# Substitutions in a minibinder against UPF0102 protein CMO40_08860

The target was the UPF0102 protein CMO40_08860. Its site comprised two helical stretches in the N-terminal half and a loop near the C-terminus.

Target sequence: MNDPARKKMVFRTLQLRFSPSLNRPCRTAGKNHLAIGALGEKIARVHLRAAGRRILSCNFRAPRGGEVDIVARDGKTLTFVEVKTRTSREFGRPLDAVNNRKKQLMQRGAQEWLRLLGTRDLPWRFDVAEVILLEGEKPSIHIVEDVVC

Starting binder, 73 residues: ETFYFYIEAIILLDFLADIATPEDLREFLDLLDSDGLTDEDWEKLEEKFKNILENYYKENGDEFEFEFEFEEQ

Folding the sequences together gives this model.
Amino acid sequence: MNDPARKKMVFRTLQLRFSPSLNRPCRTAGKNHLAIGALGEKIARVHLRAAGRRILSCNFRAPRGGEVDIVARDGKTLTFVEVKTRTSREFGRPLDAVNNRKKQLMQRGAQEWLRLLGTRDLPWRFDVAEVILLEGEKPSIHIVEDVVC
Amino acid sequence: ETFYFYIEAIILLDFLADIATPEDLREFLDLLDSDGLTDEDWEKLEEKFKNILENYYKENGDEFEFEFEFEEQ
């Protein structure tokens, strides 16, 4: 595990991330890039893109209330993805840990997105991306599709 | 150490997401998800990073400002 040159390469490449010359649809403000939640969302976005989904919005917050962590198109289907990031293996409570307030915000956010879109001529669903970040272990992600909210 | 390298690789992949193909991203993720990263796995990841960045700068006319320095065992 002694690859300082590879770490230097990744570190120097991260400096380009703040360059205004790059065109990114989900670029976020340049503070606190390493927050646990932001890390979980990055892991989810990369995996969703690797699966062929097209990211339409990150951290969508509707003016009338509601929020969705990731809005992405999966082929013809519009997917509203909640990212759940955990830093421990709190047993017996993976999807059950999404509180009712968070569920209501996501449901409202999805309804607001669809209303602003102005059409319901496409299928849509809710997904959950569970990201587990344990120090000393490789992160894991599980995407659960078609979650009932 | 594997955790921190994975996180740094993910940050880079998220940064490059608009210019990397889904297949490139999947190949990166497959290497990152393998059990144990050998020296050969590190070389594959490095080569992938270089190829993606070089293709980006060829297409956009920009040049990378810094050199990659390696310490080989």

All structures and effects on binding came from computed models of the complex and their scoring, not from measurement. Each trial modified the template, meaning the best design up to that point. Target residues are labelled as such, and all others belong to the binder.

## Trial 1

F15Y, E46L and F66L were combined. F15 in helix 1 had no stable partner, E46 in helix 3 lay against target M9, and loop residue F66 against target T13. Predicted affinity was essentially unchanged, so the starting design remained the template. In a shifted pose, Y15 reached target L22 and formed a backbone hydrogen bond with target R24, while L66 lost its contact. Gains and losses may have cancelled.

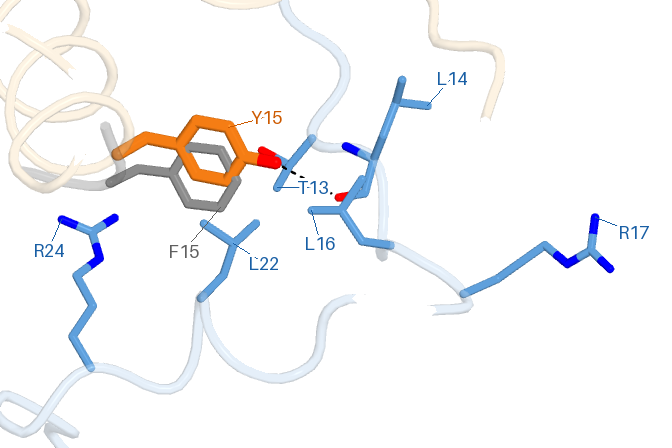
F15Y near target L22 and R24, with the old side chain gray, the new one orange and target residues blue. These views use one predicted model apiece and draw its polar contacts as dashes; the discussion ignores those that don't recur across predictions.

## Trial 2

L25V shortened a helix 2 side chain resting on target R49 and A50. It came with F66L and with E43A, at a position grazing target R6. The variant was predicted to bind more weakly. V25 retained only target A50, and the other two positions lost contact. As F66L had been tolerated earlier, valine's shorter reach was a plausible cause.

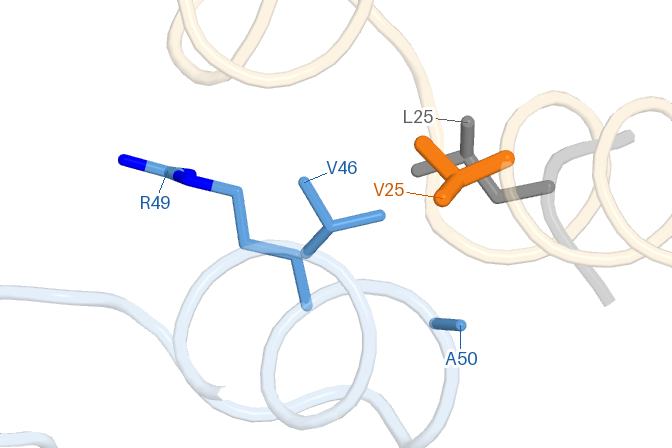
L25V beside target V46, R49 and A50.

## Trial 3

Y56T in helix 3 accompanied F64S and F68W in the C-terminal tail. Only F68 had touched the target, lightly, at target T13. The design was inferior by the score. None of the new residues engaged, and helix 1 gained some contacts while I10 left target V46. No single cause stood out.

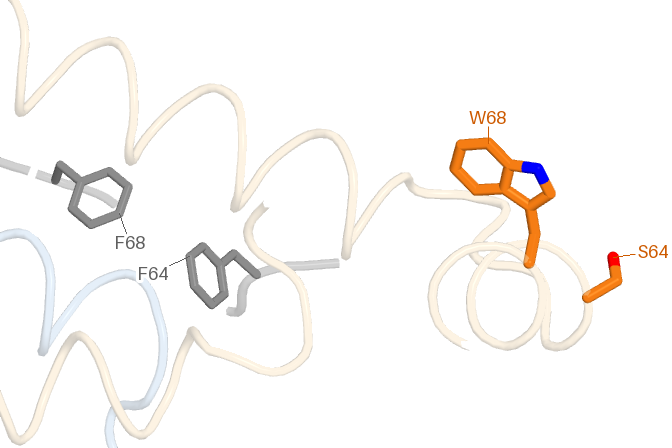
F68W and F64S, with the old binder overlaid on the new pose and no target residue close enough to draw.

## Trial 4

F3Y, L13I and F15N all fell in helix 1. F3 had contacted target L133, L134, E135 and P139, L13 had met target V46, and F15 had been free. Expected affinity held level. Y3 gave up target L133, but I13 kept target V46, suggesting that another aliphatic residue could serve there.

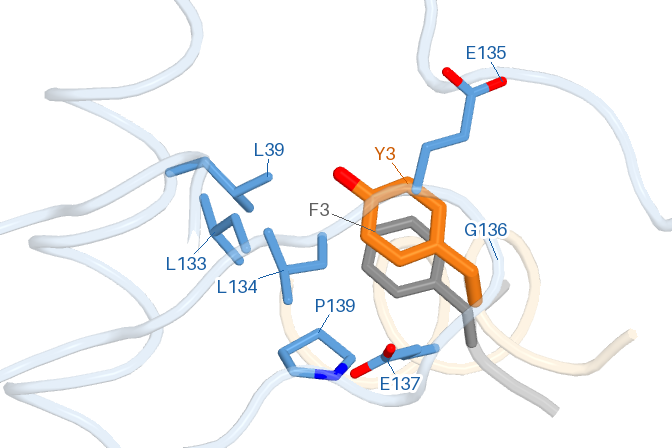
F3Y among target L133, L134, E135 and P139.

## Trial 5

E1Y altered the unengaged N-terminus, Y6M a residue lying against target K138 and P139, and L29T a helix 2 residue covering target V46 and H47. Together they were expected to reduce affinity sharply. No reliable binding pose emerged. Losing the aromatic ring or leucine's nonpolar bulk may have undermined the interface.

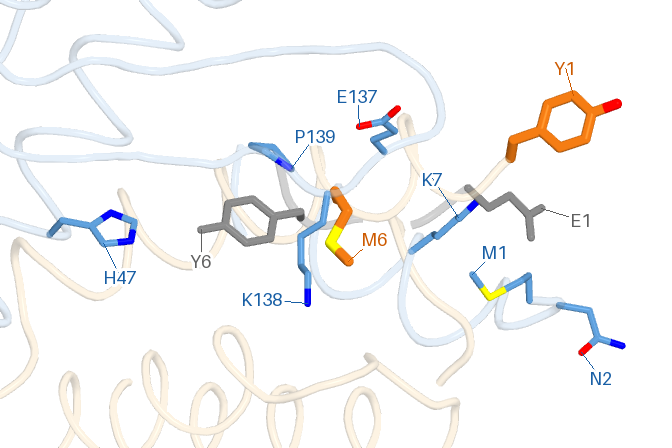
Y6M and E1Y overlaid on the earlier pose, with target residues including K138 and P139.

## Trial 6

L13D, D33N and E69D were tested next. L13 had rested on target V46, D33 had shared a backbone hydrogen bond with target K138, and E69 had lacked a partner. The variant was far inferior by the score and could not be placed with confidence. Since isoleucine had been accepted at position 13, a charge against the target's nonpolar valine was the likeliest fault.

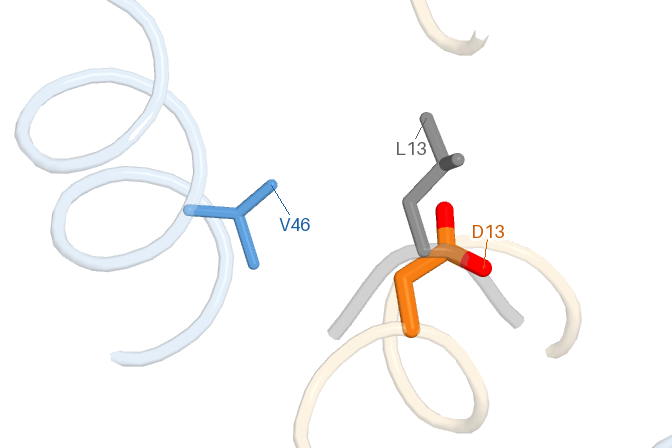
L13D next to target V46.

## Trial 7

Helix 3 received D39E, E46Q and L53I. Of the original residues, only E46 had a partner, target M9. The score hardly moved. Q46 released that contact, suggesting it mattered little, while I11 picked up target L34.

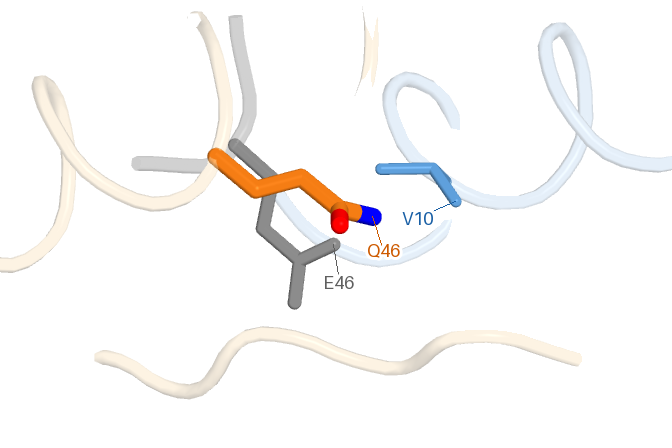
E46Q near target V10, with the old binder overlaid on the new pose.

## Trial 8

E1D and L53H changed unengaged positions, and D18F a loop residue skimming target R49. Weaker binding was predicted. H53 met target R17 and F18, hydrogen bonding to the arginine's backbone, and helix 1 added contacts, but the binder's new F18 found none. These gains did not explain the decline, although removing an acid near target R49 may have contributed.

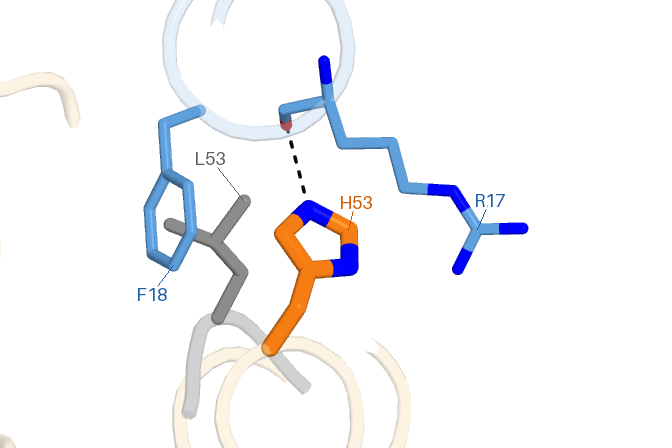
L53H beside target R17 and F18, with the old binder overlaid on the new pose.

## Trial 9

F49I in helix 3 and E67Y and Q73M in the tail replaced residues without lasting target contacts. Affinity was expected to stay about the same. Y67 brushed target F11 and L14, and M73 target R6 and K8, probably too lightly to matter.

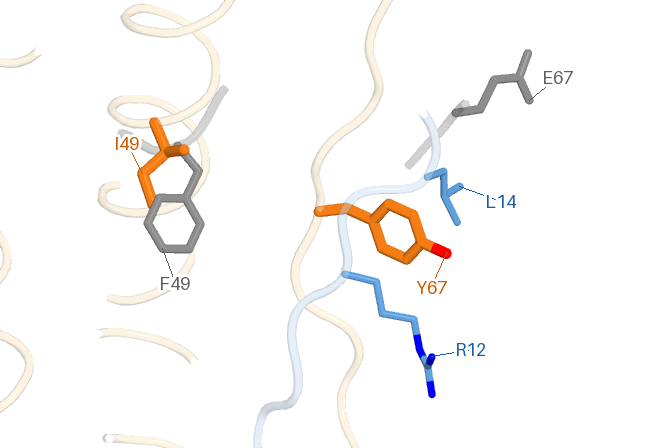
E67Y and F49I with target R12 and L14, the old binder overlaid on the new pose.

## Trial 10

R26Q replaced a helix 2 residue hydrogen bonded to the backbone of target A50, while F66Y and F68M altered tail residues near target T13. The design was comparable to the template by the score. Q26 merely grazed target A50, Y66 moved to target F18, and M68 was free. The hydrogen bond appeared dispensable, or was offset by a new one between A17 and target R49.

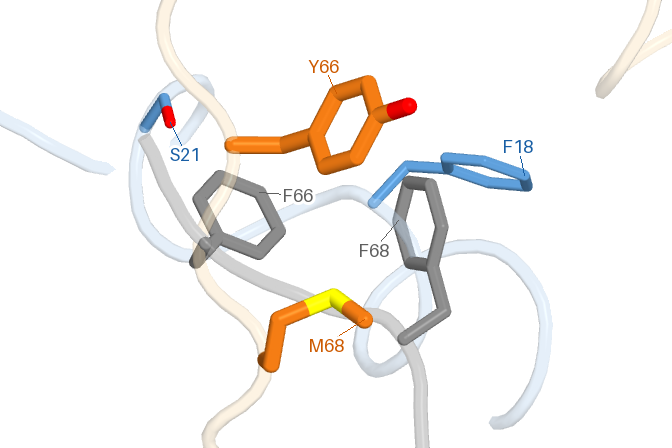
F66Y and F68M with target F18 and S21, the old binder overlaid on the new pose.

## Trial 11

L12N in helix 1 was joined by W42N and E43Y in helix 3. L12 had contacted target T13, E43 had skimmed target R6, and W42 had no target partner. Much weaker binding was predicted, and the model gave no dependable pose. Exchanging large nonpolar residues for asparagine may have disturbed the interface or the binder's own fold.

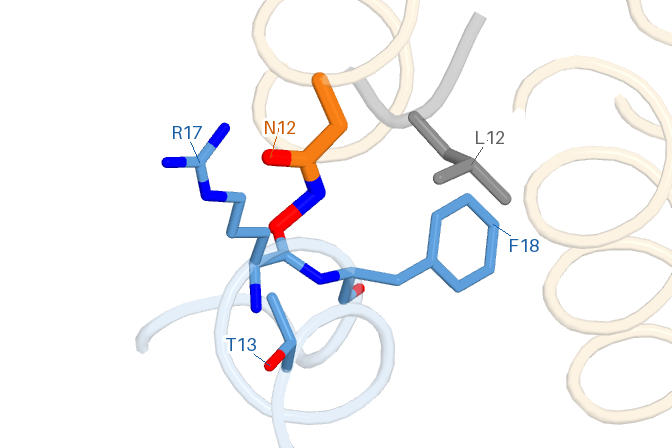
L12N with target T13, R17 and F18.

## Trial 12

E1V and F70Y changed unengaged residues near the chain ends, and A17G removed a methyl group lying against target R49, just after helix 1. The set was expected to enhance affinity greatly, and this design became the template. V1 only brushed target K138, G17 grazed target R49, and Y70 had no steady partner. These contacts did not account for the gain, though glycine's flexibility might have eased the accompanying shift in pose.

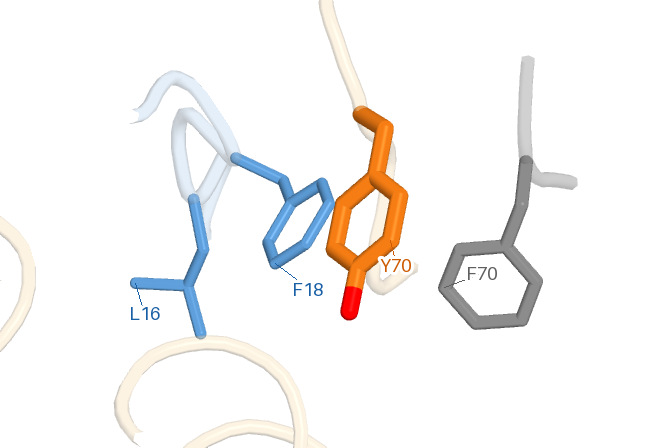
F70Y with target L16 and F18, the old binder overlaid on the new pose.

## Trial 13

S34K altered a loop residue lightly touching target K138, and F64V and F68M altered free tail positions. The variant was predicted to bind more tightly and was carried forward as the template. V64 settled against target L14 and F18, whereas K34 only grazed target K138, and M68 target K8. Covering that nonpolar patch probably helped, but F64V was not tested alone.

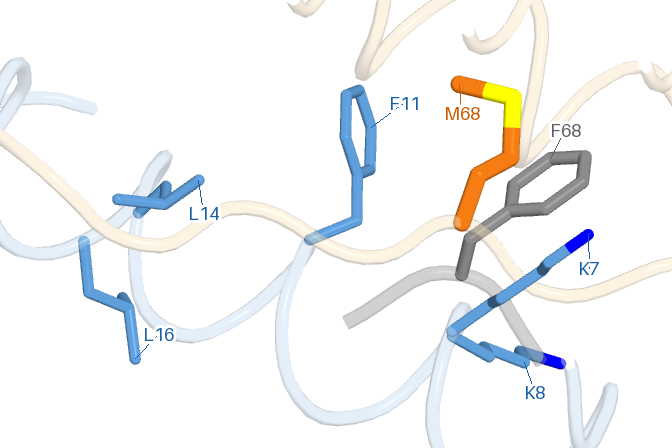
F68M near target K7, K8, F11 and L14.

## Trial 14

R26V, L29I and E69Y followed. R26 had hydrogen bonded to target A50, L29 had covered target V46 and H47, and E69 had skimmed target K7, K8 and M9. Predicted binding was similar, and the template was retained. V26 still met target A50, I29 kept target H47, and Y69 found target V10. Nonpolar contact seemed sufficient at these helix 2 positions.

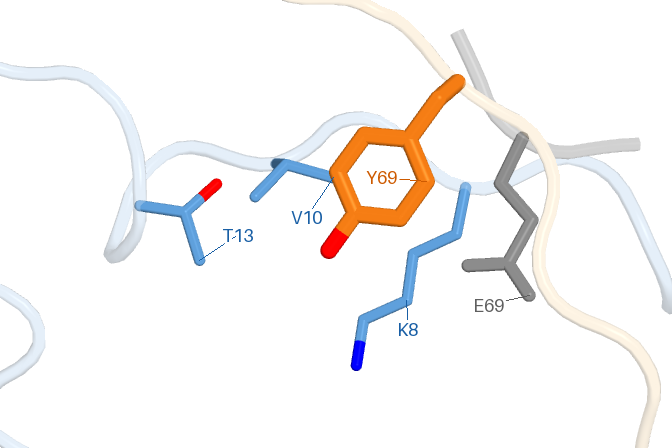
E69Y near target K8, V10 and T13, with the old binder overlaid on the new pose.

## Trial 15

E8G and A9V changed helix 1 residues that had brushed target F11, with E8 also near target R12, while L37F changed a free loop position. The substitutions were expected to reduce affinity. G8 and V9 made only glancing contact with target R17 and L14, respectively. Glycine and β-branched valine both favor helices less than the residues they replaced, which may explain the result.

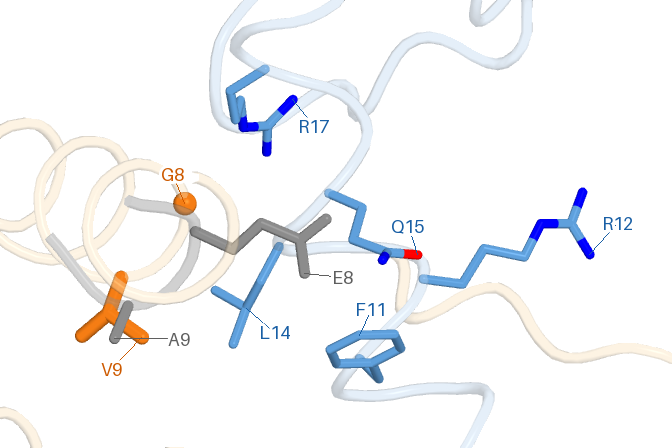
E8G and A9V with target F11, R12, L14 and R17.

## Trial 16

I10T, I11A and Y70A were introduced. I10 had nestled among target K42, I43 and V46, I11 had met target Q15, and Y70 target K7. The design was predicted to bind far more weakly. T10 only grazed target K42, neither alanine engaged, and D14 lost its salt bridge to target K42. Reduced nonpolar bulk probably unseated helix 1.

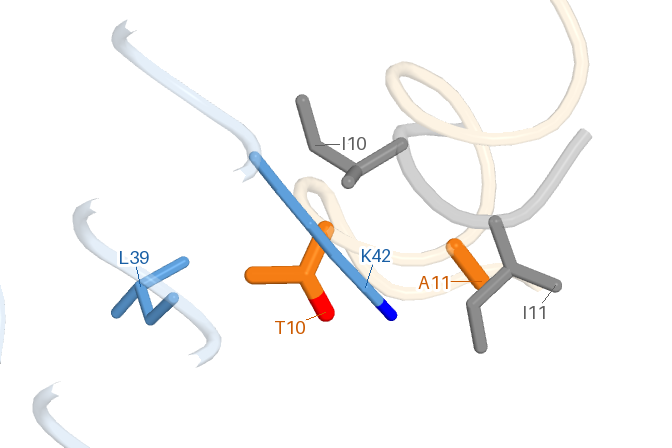
I10T and I11A near target L39 and K42, with the old binder overlaid on the new pose.

## Trial 17

D35E lengthened a loop residue salt bridged to target K138, E59V changed a free helix 3 position, and F66V replaced a ring contacting target F11 and L14. Expected affinity changed little. E35 lost the bridge and V66 kept only target F11, so neither lost interaction seemed essential.

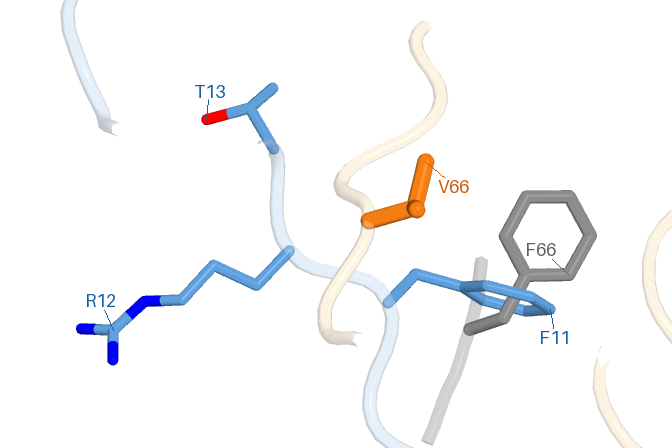
F66V near target F11, R12 and T13, with the old binder overlaid on the new pose.

## Trial 18

I7V, D33N and D35E were combined. I7 had lain against target L39, and both aspartates had engaged target K138. By the score, the variant roughly matched the template, which was kept. V7 preserved its contact and N33 its backbone hydrogen bond, while E35 again lost the salt bridge, apparently at little cost.

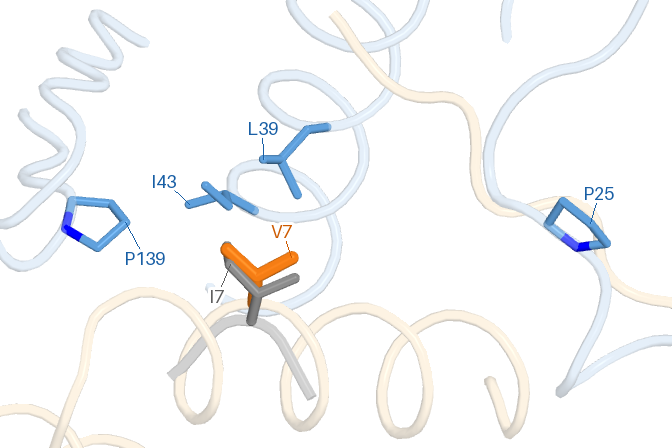
I7V with target L39, I43 and P139.

## The best design and what the predictions favored

The best design came from trial 13 and carried E1V, A17G, S34K, F64V, F68M and F70Y. It was predicted to bind far more tightly than the start, with a confidently modelled interface.

Final sequence: VTFYFYIEAIILLDFLGDIATPEDLREFLDLLDKDGLTDEDWEKLEEKFKNILENYYKENGDEVEFEMEYEEQ

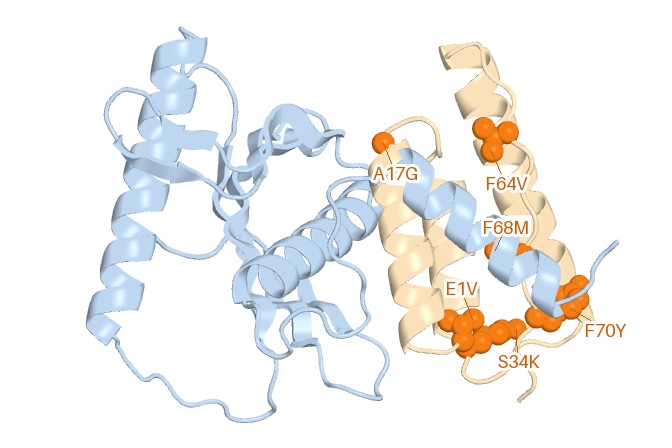
The final complex, with the target pale blue, the binder pale orange and side chains differing from the start as orange spheres.

The predictions favored an aliphatic face, formed by I7, I10, L13, L25 and L29, against the target helix spanning L39 to A50. Similar side chains were tolerated at positions 7, 13 and 29. Alongside, D14 paired with target K42, R45 and R49, and D18 with target R49, suggesting that acids suit this basic edge, although D14 was never varied. F3 and Y6 set aromatic rings against target P139, while nonpolar F5, L12, F15, F49, V64 and F66 covered target F11, L14 and F18. Glycine at 17 and valine at 64 belonged to the improved designs, without individual proof of benefit. The R26 hydrogen bond and D35 salt bridge appeared optional.

The predictions most disfavored combinations placing polar or charged residues at binder positions 10, 12, 13 or 29. Sets that shortened L25, replaced D18 with phenylalanine or put poor helix formers at positions 8 and 9 also fared worse. Because substitutions always came in groups, these remain inferred preferences.